# Notebook: a nanobody against the TipAS antibiotic-recognition domain

## Target and binder

The target is the TipAS antibiotic-recognition domain-containing protein, from bacteria; the sequence used may be one domain of it. TipAS is known for binding thiopeptide antibiotics such as thiostrepton.

Target sequence: MTLLLSATPEYLQQCRDAQAREQAASLIATNQWAHVDKAQAHHDFQRLYGELAPLIGYSEPSSPAVQQLMARHYAIASRFYPASRQAYVGTALFYAENADMKAFHDAYHPRLVEFLGEAMFVYAHSEL

The binder is a nanobody, a single antibody domain that reaches its target mainly through three loops, CDR1 to CDR3.

Starting binder sequence: QVQLQESGGGLVQAGGSLRLSCATSTHTLSQYTMAWFRQAPGKEREFVAVLSGFGDSTDYANSVKNRFTISRDNAKNTVYLQMNSLKPEDTAVYYCAAMFFFFLGRKPAQYANWGQGTQVTVSS

Here is the predicted structure of the unmutated complex.
Amino acid sequence: MTLLLSATPEYLQQCRDAQAREQAASLIATNQWAHVDKAQAHHDFQRLYGELAPLIGYSEPSSPAVQQLMARHYAIASRFYPASRQAYVGTALFYAENADMKAFHDAYHPRLVEFLGEAMFVYAHSEL
Amino acid sequence: QVQLQESGGGLVQAGGSLRLSCATSTHTLSQYTMAWFRQAPGKEREFVAVLSGFGDSTDYANSVKNRFTISRDNAKNTVYLQMNSLKPEDTAVYYCAAMFFFFLGRKPAQYANWGQGTQVTVSS
Repeated sequence: MTLLLSATPEYLQQCRDAQAREQAASLIATNQWAHVDKAQAHHDFQRLYGELAPLIGYSEPSSPAVQQLMARHYAIASRFYPASRQAYVGTALFYAENADMKAFHDAYHPRLVEFLGEAMFVYAHSEL
Repeated sequence: QVQLQESGGGLVQAGGSLRLSCATSTHTLSQYTMAWFRQAPGKEREFVAVLSGFGDSTDYANSVKNRFTISRDNAKNTVYLQMNSLKPEDTAVYYCAAMFFFFLGRKPAQYANWGQGTQVTVSS
């Protein structure tokens, strides 16, 4: 999490707050994401993480191949709500800081959360 | 973080039915993906059924499709596994597992919260 580690604690807290606020608003507005096929979203994330895991240790988070995967990650996440720049970074922090999210992602690769978080940070600041 | 306690296991004849319960410590069960896994002697823990957080999407192992049903009662903070048409190969220790959010994890490593297990024995 090199880029995330170089961000100020104040910025990272703004990202956590944005993620919490935007997720909560979305859950209320959509009756707990009633419009989302969660089985399909899960399957799509699983396929993406299966494609991402082999690149860890071989490609940079900022590489075109990884950033194309981040565009897919953001598209899947956007089915739930279109996260702002800060909320998308906050989502990367949520994956790393929530024990269940970390355990879920670690099953694909032990460094997946770390690598994904860096890649999401790059995507957020280049595209959002 | 979530504490889980299975109950309802026992001995049943082939063709019979059994309902397992998983009591949870959370007040927000609807936000948790809940799953059942089972482990037969000498085998690895295998996926049985999962119910998503934030809704009611489910998935099942092929071996239990149309025989087993996962459900939850948010008011009682309890998850159930209804097992019908039981077969001797269903004999195992059954485990309840939980993770926060909506992912429909099918692998044991994806779950950080587990119960102690309940034994189900199906005699022929």

Residues are numbered sequentially along each chain, so binder numbers do not follow an antibody scheme. No molecule described here has been made or assayed; the structures and the effects on binding are all computed.

## The site

The site on the target is largely helical, with a few loop residues at its edges. Much of it is greasy and aromatic: Leu27, Trp33, Phe45, Phe80, Phe94, Met101 and Phe104. Polar and charged groups sit among these, notably Lys38, His42 and Asp100.

The starting binder meets this surface mostly with CDR3, where Met99, Phe100, Phe101, Phe102, Phe103 and Leu104 form a nearly unbroken hydrophobic run. Further along the loop, Gln110 hydrogen-bonds to target Tyr108, and Asn113 to target Asp100. CDR2 contributes Phe54. Each candidate below is compared with the parent sequence, meaning the best binder so far.

## p.Phe103Thr

Introducing p.Phe103Thr into the binder is predicted to decrease its affinity for the target. In the parent sequence, the CDR3 residue Phe103 lies against target His42, Phe45, Met101, Phe104 and His105. The model does not settle on a reliable placement for Thr103, so its new contacts cannot be read. A likely reason is size and polarity: threonine is small, carries a hydroxyl and has no ring to cover this largely aromatic patch. The starting binder remains the parent sequence.

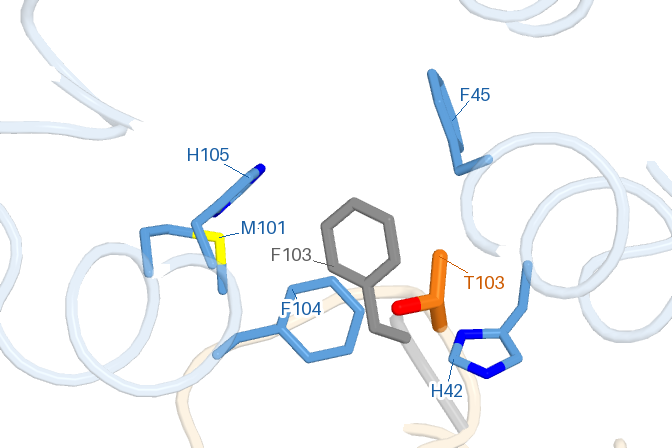
Close-up of p.Phe103Thr laid onto the earlier design's pose, with the old side chain in gray, the new one in orange and target residues His42, Phe45, Met101, Phe104 and His105 in blue. Here and below, any dashes link polar atoms that lie close in one sampled model; some don't hold up in repeat predictions, and the text doesn't count them.

## p.Met99Asp

p.Met99Asp leaves the binder a weaker binder, according to the prediction. Met99, near the start of CDR3, rests on target Asp100 and Phe104. No trustworthy position emerges for Asp99. The mutation replaces a flexible, hydrophobic side chain with a negatively charged one beside the target's own negative Asp100, so charge repulsion probably contributes, along with the loss of a greasy partner for Phe104. The parent sequence is unchanged.

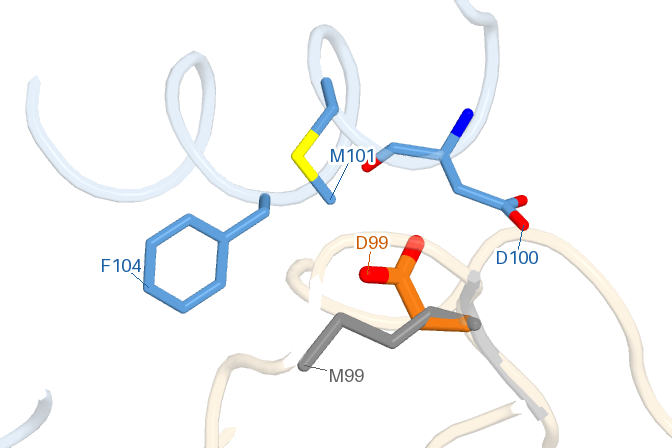
Close-up of p.Met99Asp laid onto the earlier design's pose, with target residues Asp100, Met101 and Phe104.

## p.Phe54His

Versus the parent sequence, p.Phe54His is predicted to bind worse. Phe54 is the CDR2 anchor: its side chain covers target Leu27 and Trp33, while its backbone hydrogen-bonds to target Lys38. With His54 the modelled interface is too uncertain to show which of these contacts survive. Histidine keeps an aromatic ring, but a smaller and more polar one, which plausibly suits the hydrophobic Leu27 and Trp33 less well. The starting binder is kept.

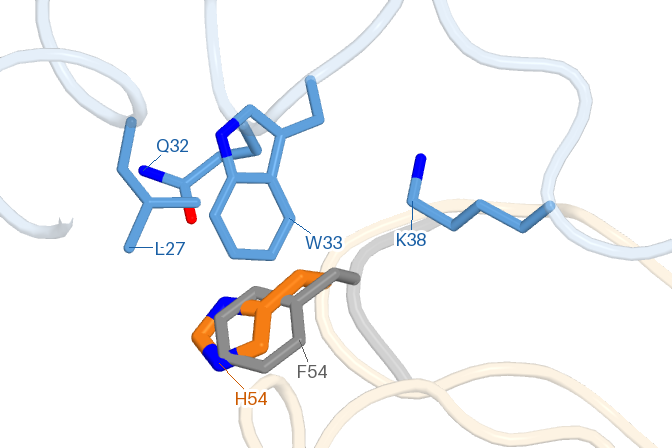
Close-up of p.Phe54His, with target residues Leu27, Gln32, Trp33 and Lys38.

## p.Ala98Ser with p.Phe102His

With p.Ala98Ser and p.Phe102His in place together, modelled binding to the target is weaker than for the parent sequence. Ala98 makes only marginal contact with target Asp100. Phe102 is far more engaged, lying in CDR3 against target Lys38, Phe45 and Phe80. Neither new residue is placed dependably. The polar histidine may be a poorer match for Phe45 and Phe80, but the two mutations arrive together, so the loss cannot be assigned to either. The parent sequence stands.

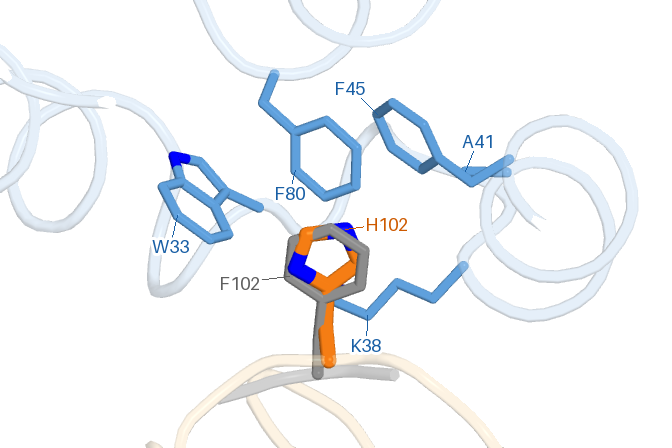
Close-up of p.Phe102His, with target residues Trp33, Lys38, Ala41, Phe45 and Phe80.

## p.Phe102Lys

Next to the parent sequence, the p.Phe102Lys variant is predicted to bind the target worse. This candidate changes position 102 alone, where Phe102 contacts target Lys38, Phe45 and Phe80. The computed pose for Lys102 is not dependable. Lysine gives up the aromatic ring and brings a positive charge to a place where the parent residue touches the positively charged Lys38, so repulsion is a reasonable inference. The starting binder is still the parent sequence.

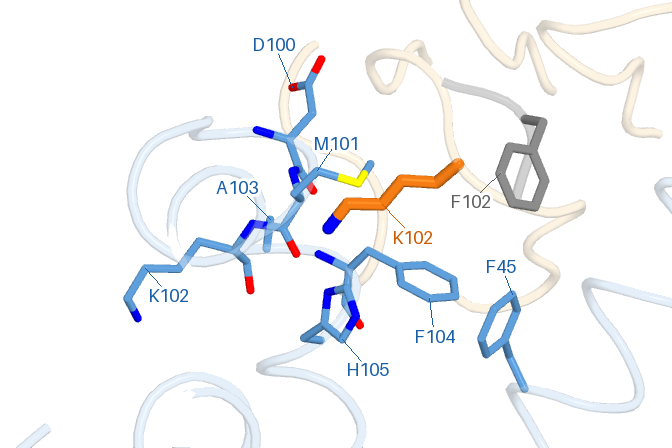
Close-up of p.Phe102Lys laid onto the earlier design's pose, with target residues Phe45, Asp100, Met101, Lys102, Ala103, Phe104 and His105.

## p.Phe54Tyr

As a result of p.Phe54Tyr, predicted affinity increases. Tyr54 keeps what Phe54 had: contact with target Leu27 and Trp33, and the backbone hydrogen bond to Lys38. Two neighbours in the binder also gain contacts with Lys38. Ser52 now touches it, and the side chain of Ser57 hydrogen-bonds to its backbone. Tyrosine retains the ring while adding a hydroxyl, and the extra contacts around Lys38 may account for the gain. This variant becomes the parent sequence, now with Tyr54.

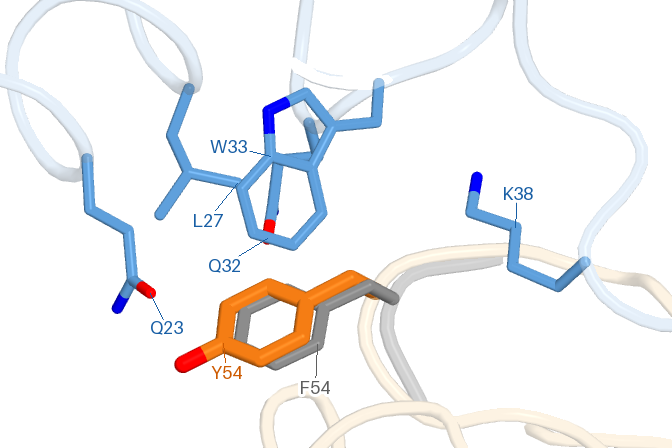
Close-up of p.Phe54Tyr, with target residues Gln23, Leu27, Gln32, Trp33 and Lys38.

## p.Ala112His

Introducing p.Ala112His into the binder is predicted to decrease its affinity for the target sharply. Ala112 sits late in CDR3 and only grazes target Asp100, so little direct contact is at stake. His112 has no confidently modelled position. Histidine is much larger than alanine, and the added bulk may disturb a close-fitting part of the loop, though the contacts do not establish this. The Tyr54 binder remains the parent sequence.

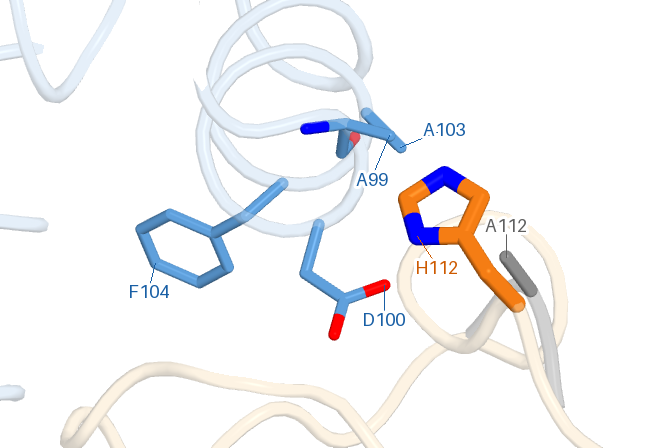
Close-up of p.Ala112His laid onto the earlier design's pose, with target residues Ala99, Asp100, Ala103 and Phe104.

## p.Tyr54Phe with p.Phe100Tyr

p.Tyr54Phe and p.Phe100Tyr together leave the binder a stronger binder, by prediction. The first mutation returns CDR2 to its original phenylalanine, which again covers target Leu27 and Trp33 and keeps the backbone hydrogen bond to Lys38. The second acts in CDR3: Tyr100, like Phe100 before it, contacts target Phe94 and Asp100 and hydrogen-bonds to Asp100 through its backbone.

The listed contacts are the same before and after, so they do not explain the gain. A tyrosine hydroxyl may simply be more at ease than a bare phenyl ring near a charged aspartate. The pair is carried forward, and the new parent sequence differs from the starting binder only by Tyr100. Since it ranks above the Tyr54 binder, which itself ranks above the start, the ranking implies that p.Phe100Tyr is favorable on its own in the starting background.

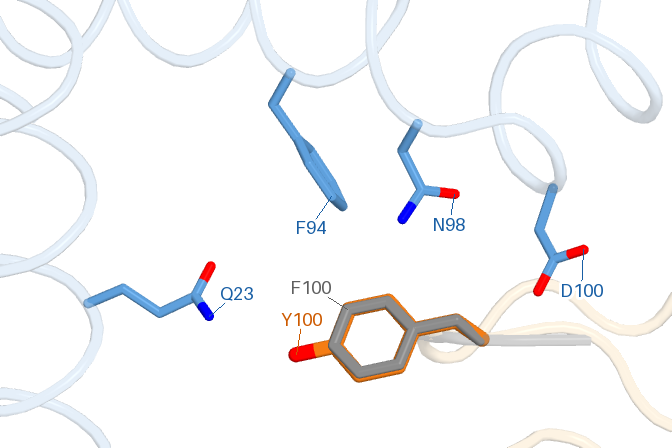
Close-up of p.Phe100Tyr, with target residues Gln23, Phe94, Asn98 and Asp100.

## p.Phe54Tyr, with Tyr100 present

Versus the parent sequence, p.Phe54Tyr is now predicted to bind worse. This is the same mutation seen earlier, tested beside Tyr100 instead of Phe100. Tyr54 again contacts target Leu27 and Trp33 and again makes the backbone hydrogen bond to Lys38. Nothing in these contacts accounts for the reversal; the preference at position 54 appears to depend on the rest of the binder. Phe54 stays, together with Tyr100.

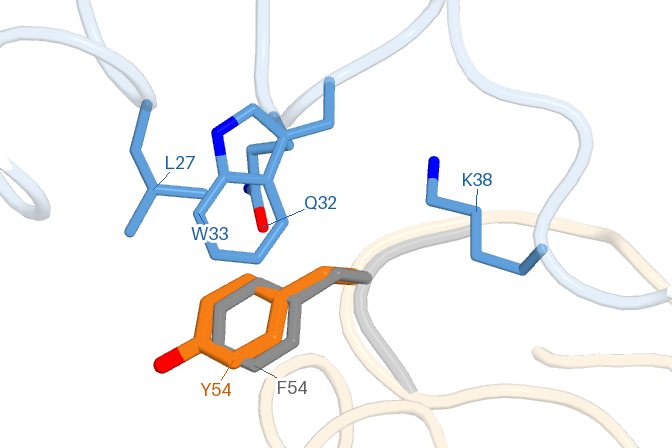
Close-up of p.Phe54Tyr, with target residues Leu27, Gln32, Trp33 and Lys38.

## p.Phe103Ser

With p.Phe103Ser in place, modelled binding to the target is much weaker than for the parent sequence. Phe103 still covers target His42, Phe45, Met101, Phe104 and His105 before the change. The modelling offers no firm location for Ser103. Serine is small and polar, like the threonine tried here before, and probably leaves much of this hydrophobic patch unfilled. The parent sequence keeps Phe103.

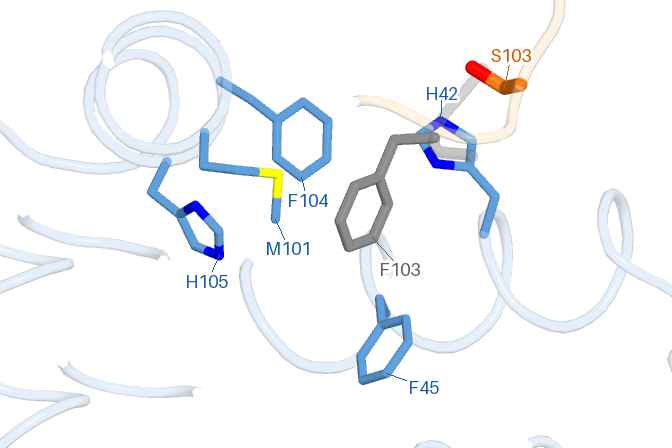
Close-up of p.Phe103Ser, with target residues His42, Phe45, Met101, Phe104 and His105.

## p.Phe102Val

Next to the parent sequence, the p.Phe102Val variant is predicted to bind the target far worse. The residue replaced is the one resting on target Lys38, Phe45 and Phe80. Val102 cannot be positioned with confidence. Valine is hydrophobic, so polarity is not the issue; its smaller size and lack of a ring are the more likely shortcomings. The parent sequence does not change.

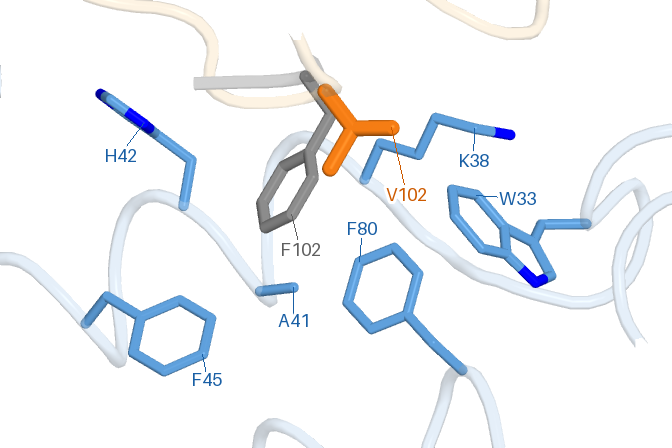
Close-up of p.Phe102Val, with target residues Trp33, Lys38, Ala41, His42, Phe45 and Phe80.

## p.Phe102Leu

As a result of p.Phe102Leu, predicted affinity drops sharply. Leucine is bulkier than valine and just as greasy, yet the interface around Leu102 is again poorly defined in the model. The contacts at risk are those of Phe102 with target Lys38, Phe45 and Phe80. Hydrophobicity alone seems insufficient here, which suggests that the flat aromatic ring matters. Phe102 is retained.

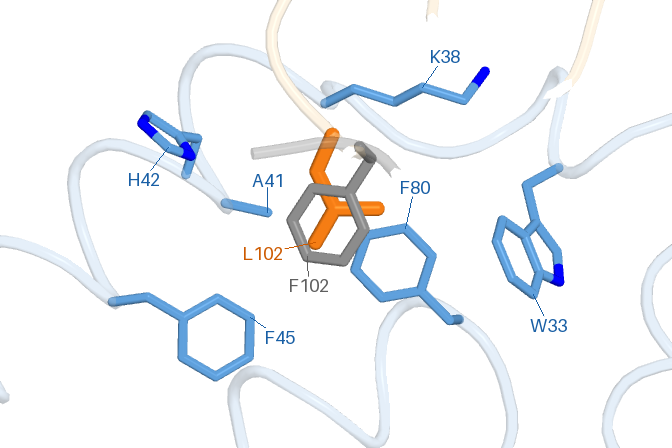
Close-up of p.Phe102Leu, with target residues Trp33, Lys38, Ala41, His42, Phe45 and Phe80.

## p.Met99Lys with p.Phe103Thr

Introducing p.Met99Lys and p.Phe103Thr into the binder is predicted to decrease its affinity for the target severely. Met99 touches target Asp100 and Phe104, and Phe103 covers His42, Phe45, Met101, Phe104 and His105. Neither replacement has a reliable modelled position. Lys99 could in principle attract the negative Asp100, but any such benefit does not rescue the pair. Losing the ring at 103 probably hurts, as it does when threonine is introduced there alone; the share due to Lys99 remains unknown. The parent sequence is kept.

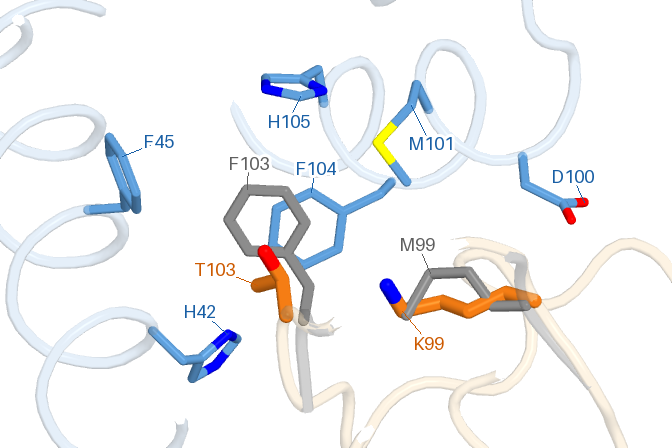
Close-up of p.Met99Lys and p.Phe103Thr laid onto the earlier design's pose, with target residues His42, Phe45, Asp100, Met101, Phe104 and His105.

## p.Phe54Ile

p.Phe54Ile leaves the binder a much weaker binder, the prediction indicates. Phe54 supplies the CDR2 contact with target Leu27 and Trp33 and the backbone hydrogen bond to Lys38. How Ile54 would sit is unclear from the model. Isoleucine is hydrophobic but not aromatic, so the missing ring beside Trp33 is a plausible cause. Phe54 remains in the parent sequence.

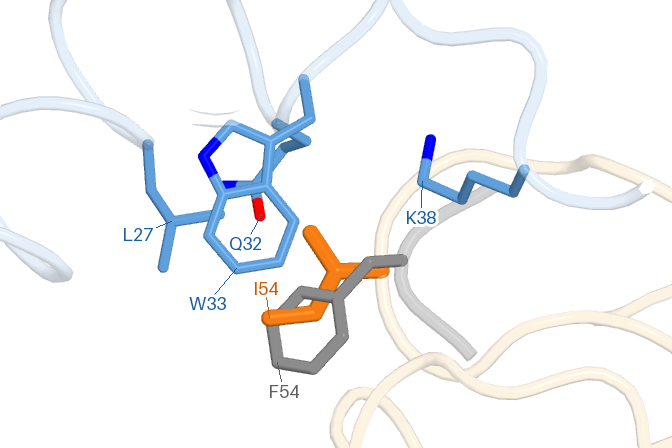
Close-up of p.Phe54Ile, with target residues Leu27, Gln32, Trp33 and Lys38.

## p.Phe102Trp

Versus the parent sequence, p.Phe102Trp is predicted to bind better. Trp102 keeps the contacts with target Lys38, Phe45 and Phe80 and extends to Trp33, Ala41 and His42. Elsewhere, binder Gln110 gives up its contact with target Ala107. The larger aromatic surface of tryptophan likely outweighs that small loss. This variant becomes the parent sequence, carrying Tyr100 and Trp102.

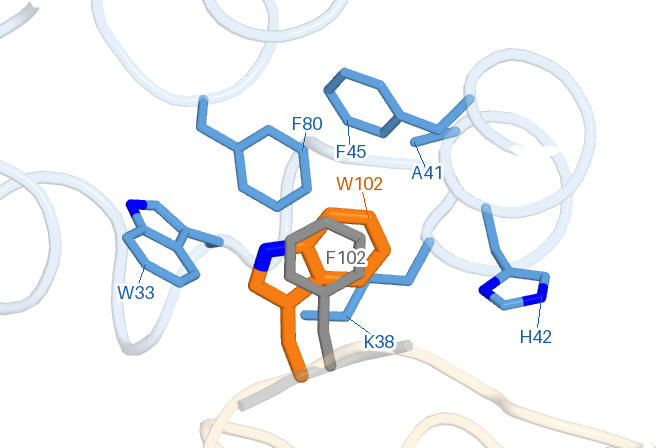
Close-up of p.Phe102Trp, with target residues Trp33, Lys38, Ala41, His42, Phe45 and Phe80.

## The best binder

The overall best is this last parent sequence, which differs from the starting binder by p.Phe100Tyr and p.Phe102Trp. It is predicted to bind far better than the start, and its modelled interface is confident.

Final binder sequence: QVQLQESGGGLVQAGGSLRLSCATSTHTLSQYTMAWFRQAPGKEREFVAVLSGFGDSTDYANSVKNRFTISRDNAKNTVYLQMNSLKPEDTAVYYCAAMYFWFLGRKPAQYANWGQGTQVTVSS

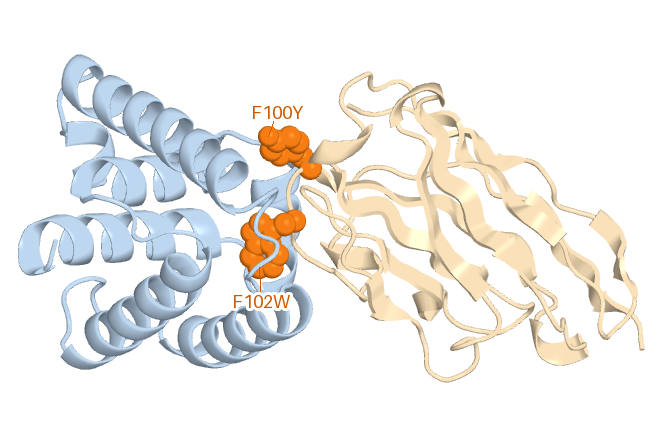
The whole final complex, with the target in pale blue, the binder in pale orange, and the side chains that differ from the start, Tyr100 and Trp102, as orange spheres.

## What this target wants from a binder

The predictions favor a broad aromatic surface in CDR3, supported by an aromatic anchor in CDR2. Binder position 102 shows this most clearly. It faces target Lys38, Phe45 and Phe80, and prefers tryptophan to phenylalanine. Lysine, valine and leucine are all predicted to be worse than phenylalanine; histidine also falls short, though only in company with p.Ala98Ser.

Position 103 calls for phenylalanine among the residues tried, since small, polar serine and threonine both lose predicted affinity against the patch around Phe45, Met101 and Phe104. Position 54 needs a phenylalanine or tyrosine ring against Leu27 and Trp33. Tyrosine is favored beside Phe100, phenylalanine beside Tyr100, while histidine and isoleucine are disfavored. At position 100, tyrosine is the better choice near Phe94 and Asp100, although the contacts do not show why.

Near target Asp100, the predictions favor keeping Met99 and avoiding a negative charge there. Lysine at 99 is untested by itself, so its merit is open. Ala112 is best left small, at least in preference to histidine. Leu104, Gln110 and Asn113 keep useful contacts with His42, Tyr108 and Asp100 in the best binder, but no candidate changes them, so their importance is inferred from the modelled interface alone.